User: What surface does this 92-residue minibinder cover on its target, a NadR/Ttd14 AAA domain-containing protein from Betaproteobacteria?

Target: MKRESAPQKIAIVGPESSGKSTLAGRIRERLAGRARVAVVEEYARDYYRDRPYRPTPRDVLAIARGQLEAERCAAPGADLLVCDSTVLTCRIWSEVAFGTVEPELAGLWRPDDYALTLLACPDIPWQPDPLRSHPDGRDELLERYRAALAASLVEWVEIRGEAEARIARAMAAIGELLAPDVA

Starting binder: MSVEELIENYRELWNDLAELIFELRKGYEKEGEIDLEALAKTQQAFAEAASAANEVFKASRGDPAFSRARFAIHMMFSFSQGALEELEELAQ

Reply: The binder's third helix lies across the target's Tyr48, Tyr53, Trp93 and Val96 and reaches the stretch from Arg132 to Glu140. Its first helix covers target residues Arg49 to Arg54. All structures and outcomes here are computed, with nothing measured experimentally.

User: Each trial is judged against the best design so far, the incumbent. Which is predicted to bind more tightly, the start or a variant with methionine in place of Phe77?

Reply: The predictions favor the start. Its Phe77, on the third helix, rests against the target's Ser133, His134 and Pro135. The ring may help seat this version of the binder, but the variant cannot be placed reliably, so its contacts are unknown.

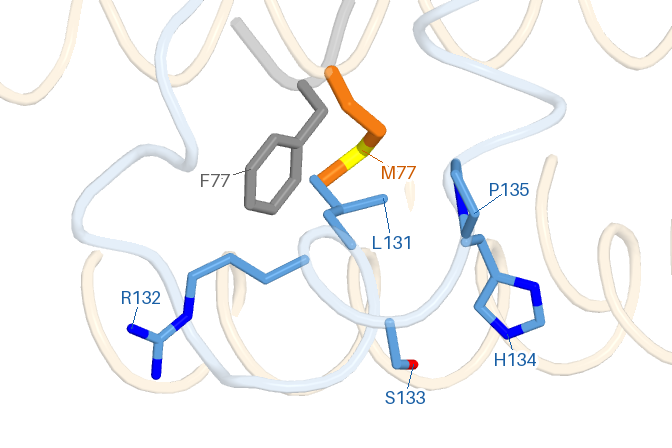
Methionine (orange) in place of Phe77 (gray), with target residues including Ser133, His134 and Pro135 in blue. These views use one predicted model apiece and draw its polar contacts as dashes; the text counts only contacts that most of the models share.

User: Is leucine in place of Phe79 a gain or a loss?

Reply: A predicted loss. Phe79, also on the third helix, nestles against the target's Tyr48 and Tyr53, and leucine probably cannot match its broad aromatic face. This variant also lacks a trustworthy bound structure.

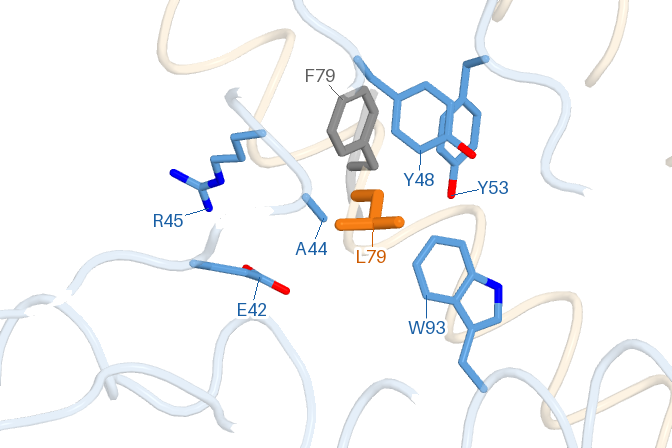
Leucine in place of Phe79, near target Tyr48, Tyr53 and Trp93.

User: Does asparagine in place of Ser78 raise, lower or preserve predicted binding?

Reply: It is expected to preserve it. Either small polar side chain meets the target's Glu16 from the third helix, and the amide finds no further partner. Serine stays.

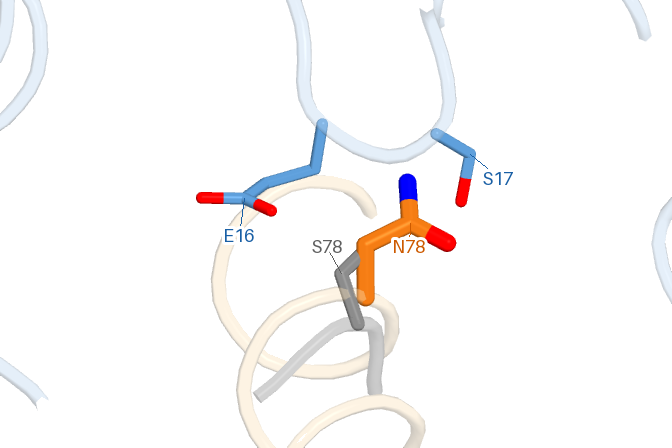
Asparagine in place of Ser78, beside target Glu16 and Ser17.

User: Would aspartate in place of Glu88 make the binder better or worse?

Reply: Neither, as modelled. The shorter acid, late in the third helix, gives up a salt bridge to the target's Arg132, while binder Ser67 gains a hydrogen bond to target Glu140. The bridge may be worth little, or the changes may cancel.

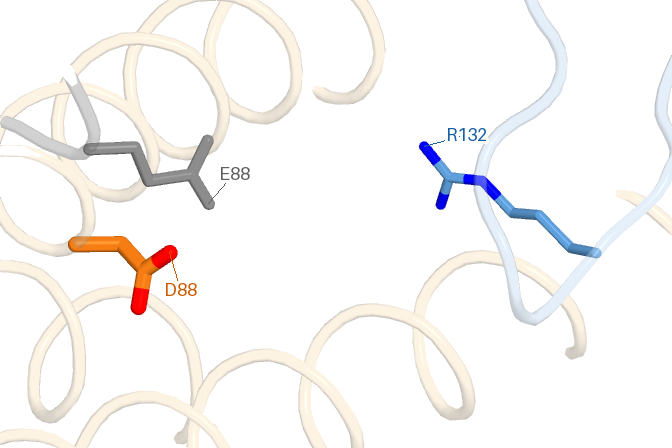
Aspartate in place of Glu88, with target Arg132.

User: Compare glycine in place of Ala91 with the incumbent. Which is expected to hold the target more tightly?

Reply: They look equivalent in the predictions. Neither residue makes lasting contact with the target from this spot near the binder's C-terminus. The start remains the incumbent.

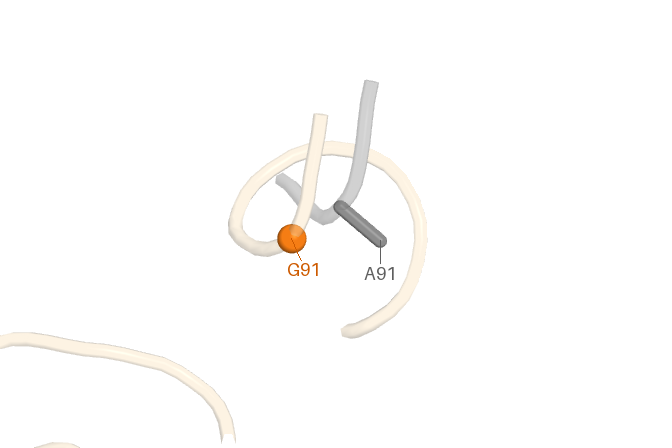
Glycine in place of Ala91, with no target residue near enough to show.

User: Does leucine in place of Ala83 count as a gain or a loss?

Reply: A computed gain, and the mutation is carried forward. Alanine has no stable partner, whereas leucine reaches from the third helix to the target's Tyr53. Binder Phe79 also picks up target Ala44, and binder Phe77 meets target Pro130. Covering more of the tyrosine ring with a nonpolar side chain plausibly explains the benefit.

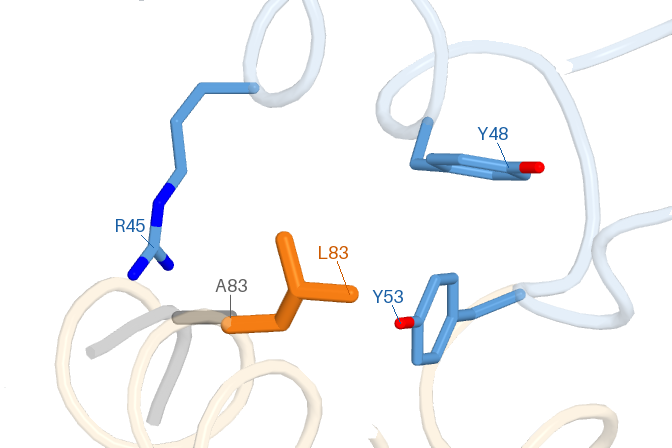
Leucine in place of Ala83, near target Arg45, Tyr48 and Tyr53.

User: Is modelled binding raised, lowered or preserved by isoleucine in place of Phe71?

Reply: Predicted binding rises by a large margin, making this the incumbent. Phenylalanine on the third helix touches the target's Val96 and Glu140. Isoleucine keeps both and adds the target's Leu141 and Arg144, while binder Met76 settles against target Trp93. The compact, branched side chain seems to fit between these target helices better than a flat ring.

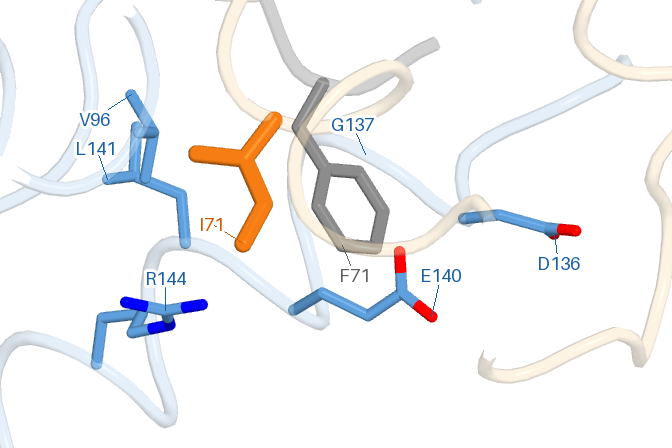
Isoleucine in place of Phe71, among target Val96, Glu140, Leu141 and Arg144.

User: Suppose a trial combines serine in place of Phe57, histidine in place of Arg70 and glutamine in place of Glu85. Better or worse?

Reply: Neither, by prediction, so none is kept. On the second helix, Phe57 lies against the target's Leu131 and His134, while serine only grazes its Asp136. On the third, histidine trades a salt bridge with target Glu140 for contact with that same Asp136, and glutamine loses a faint touch on target Gln127. Binder Asn15 gains a backbone hydrogen bond to target Arg54, so losses and gains may offset each other.

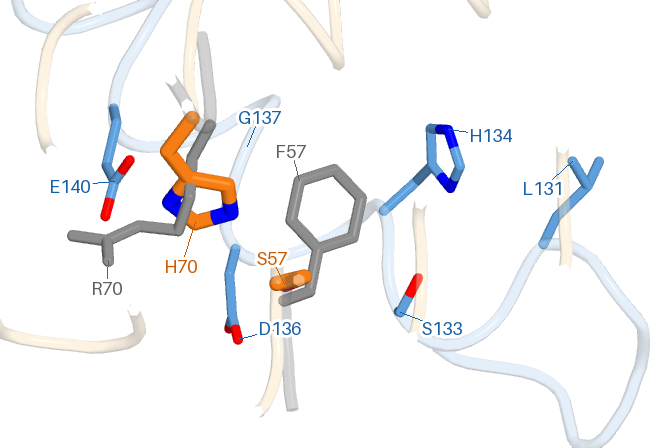
Histidine in place of Arg70 and serine in place of Phe57, near target Leu131, His134, Asp136 and Glu140.

User: Which is predicted to bind more tightly, the incumbent or a variant with methionine in place of Ser67, tryptophan in place of Arg68 and tryptophan in place of Met75?

Reply: The incumbent is expected to, and it stays. Along the third helix, Met67 leans on target Glu140, which serine only brushes, and Trp75 adds target Thr89 to methionine's partners, Ile92, Trp93 and Leu141. Trp68 lies against the target's Glu95, Val96 and Arg144 but forfeits arginine's hydrogen bonds to the target backbone. Binder Met76 also leaves target Trp93. The combined bulk may disturb the helix's seating, though no single mutation can be blamed.

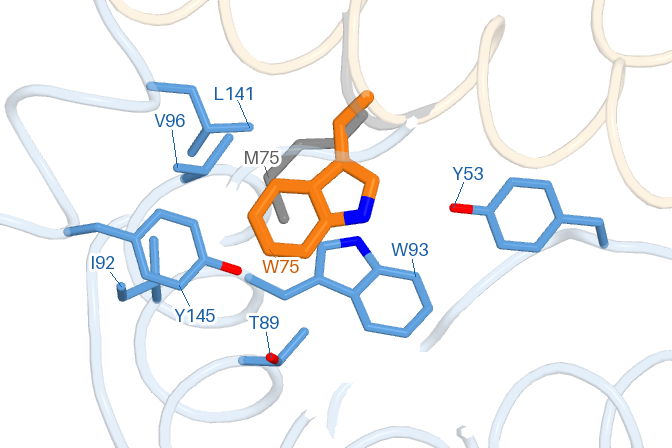
Tryptophan in place of Met75, among target Thr89, Ile92, Trp93 and Leu141.

User: Is asparagine in place of Arg68 a gain or a loss?

Reply: A wash in the predictions, so arginine stays. Asparagine still touches the target's Val96 but swaps hydrogen bonds to the backbone of target Glu95 and Val96 for one to target Arg144, which binder Ile71 stops touching. One polar attachment apparently substitutes for another.

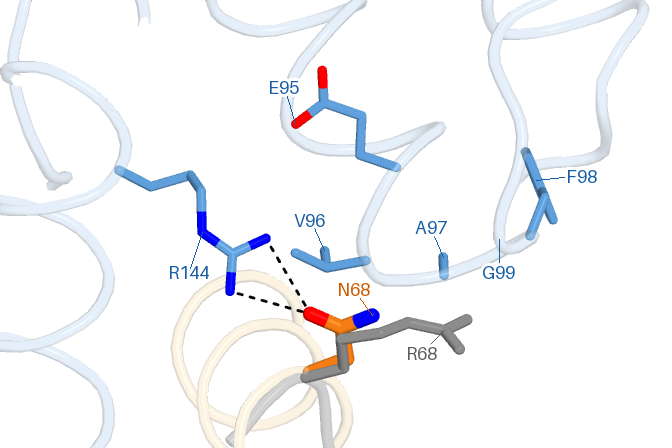
Asparagine in place of Arg68, near target Glu95, Val96 and Arg144.

User: On the present incumbent, does methionine in place of Phe77 raise, lower or preserve computed binding?

Reply: It preserves modelled binding and is not adopted. The ring now rests on the target's Pro130 and Leu131, and methionine finds no steady hold. The same mutation hurts the start, so binder Leu83 and Ile71 may anchor the helix well enough to make this loop contact dispensable.

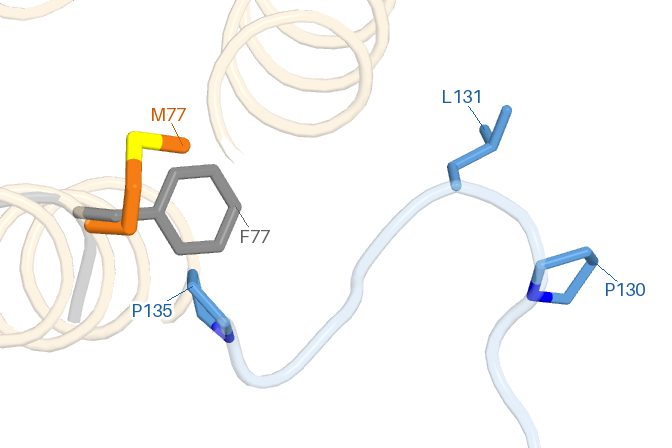
Methionine in place of Phe77, near target Pro130, Leu131 and Pro135.

User: Would expected binding be better or worse with glutamine in place of Glu19?

Reply: No real change is predicted, and glutamate stays. Its salt bridge from the first helix to the target's Arg54 becomes a hydrogen bond, suggesting that a neutral polar partner suffices.

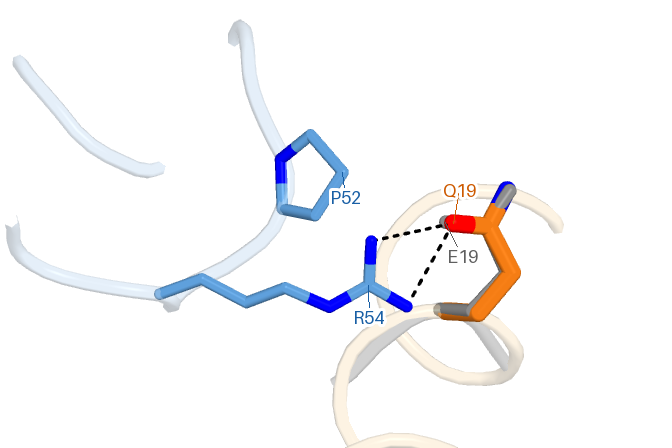
Glutamine in place of Glu19, beside target Pro52 and Arg54.

User: Compare the incumbent with a variant carrying histidine in place of Trp14, asparagine in place of Arg68 and methionine in place of Phe77. Which is expected to bind more tightly?

Reply: The variant is predicted to, and all three mutations are carried forward. On the first helix, Trp14 spreads over the target's Tyr53, Arg54 and Pro55, whereas histidine touches Tyr53 and hydrogen bonds to its backbone. Binder Ala18 also meets target Pro52. Asn68 keeps arginine's bond to the backbone of target Glu95 and adds one to target Arg144, while Met77 releases the target's Pro130 and Leu131. Those two mutations are each neutral alone on the same design, which hints at histidine, but it is never tested separately and the combination may be what matters.

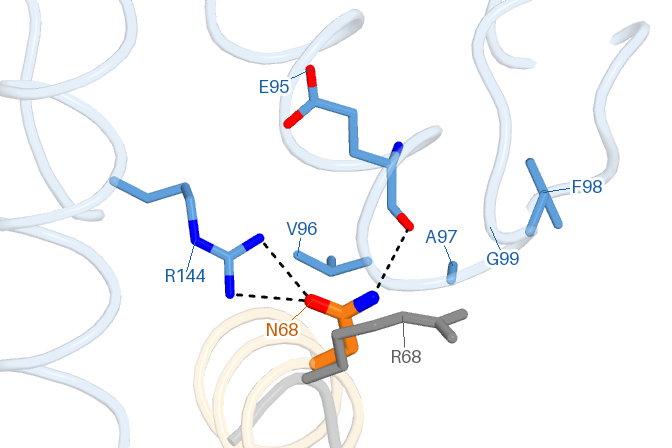
Asparagine in place of Arg68, with target Glu95, Val96 and Arg144.

User: Is lysine in place of Asn15 a gain or a loss?

Reply: Neither, as computed, so asparagine stays. Both touch the target's Arg54 from the first helix, but lysine brings a positive charge close to it, and binder Glu19 loses its salt bridge there. Binder Phe57 gains contact with target His134, though the contacts do not clearly explain why no penalty appears.

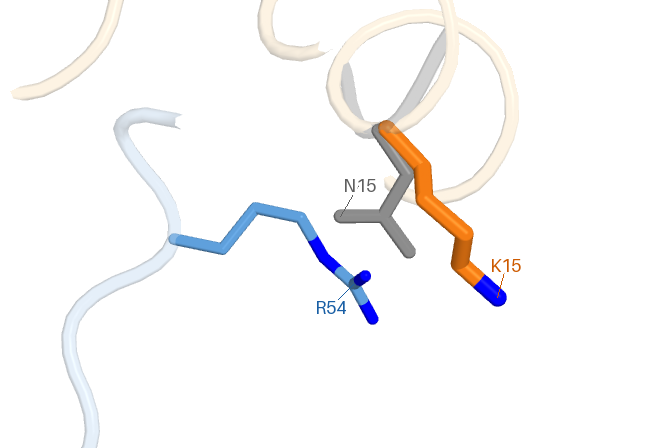
Lysine in place of Asn15, beside target Arg54.

User: Does threonine in place of Ala72 raise, lower or preserve modelled binding?

Reply: It is predicted to preserve it, and alanine is retained. Alanine on the third helix sits against the target's Trp93 and Val96. Threonine touches the target's Trp93 and Ala97 and hydrogen bonds to the backbone of its Val96 and Ala97. Those bonds may only repay the cost of stripping water from the hydroxyl.

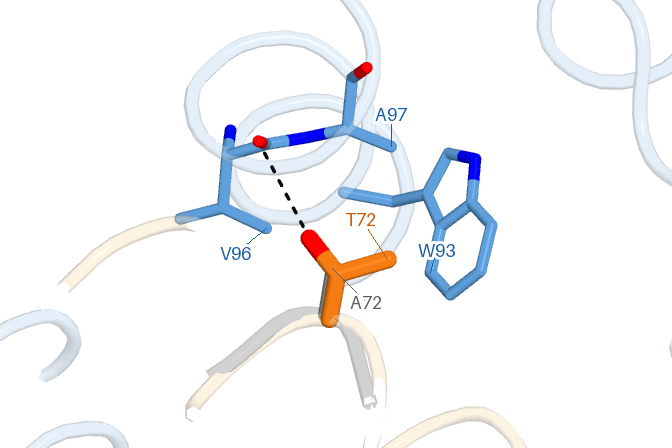
Threonine in place of Ala72, near target Trp93, Val96 and Ala97.

User: Which design is best overall?

Reply: The one with His14, Asn68, Ile71, Met77 and Leu83. It is predicted to bind far better than the start, with a confidently modelled interface.

Its sequence: MSVEELIENYRELHNDLAELIFELRKGYEKEGEIDLEALAKTQQAFAEAASAANEVFKASRGDPAFSNARIAIHMMMSFSQGLLEELEELAQ

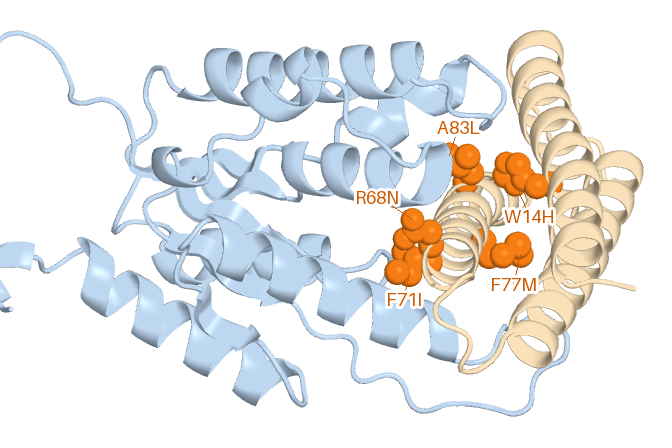
The whole final complex, with the target pale blue, the binder pale orange and side chains that differ from the start as orange spheres.

User: What does this target want from a binder?

Reply: The predictions favor well-fitted nonpolar side chains along the third helix: branched Ile71 between the target's Val96 and Leu141, and aromatic Phe79 with Leu83 against its Tyr48 and Tyr53. Binder Ala72, Met75 and Met76 cover target Trp93 between them.

Around that core, they favor modest polar groups that reach the target's backbone, namely binder His14 and Asn68, though the benefit appears only in a set that includes Met77. The salt bridges from binder Glu19 and Glu88 look replaceable, and extra hydrogen bonds do not guarantee a gain.

They argue against shrinking binder Phe79 to leucine, loading positions 67, 68 and 75 with bulk all at once, and removing the ring at position 77 before the rest of the helix is well anchored.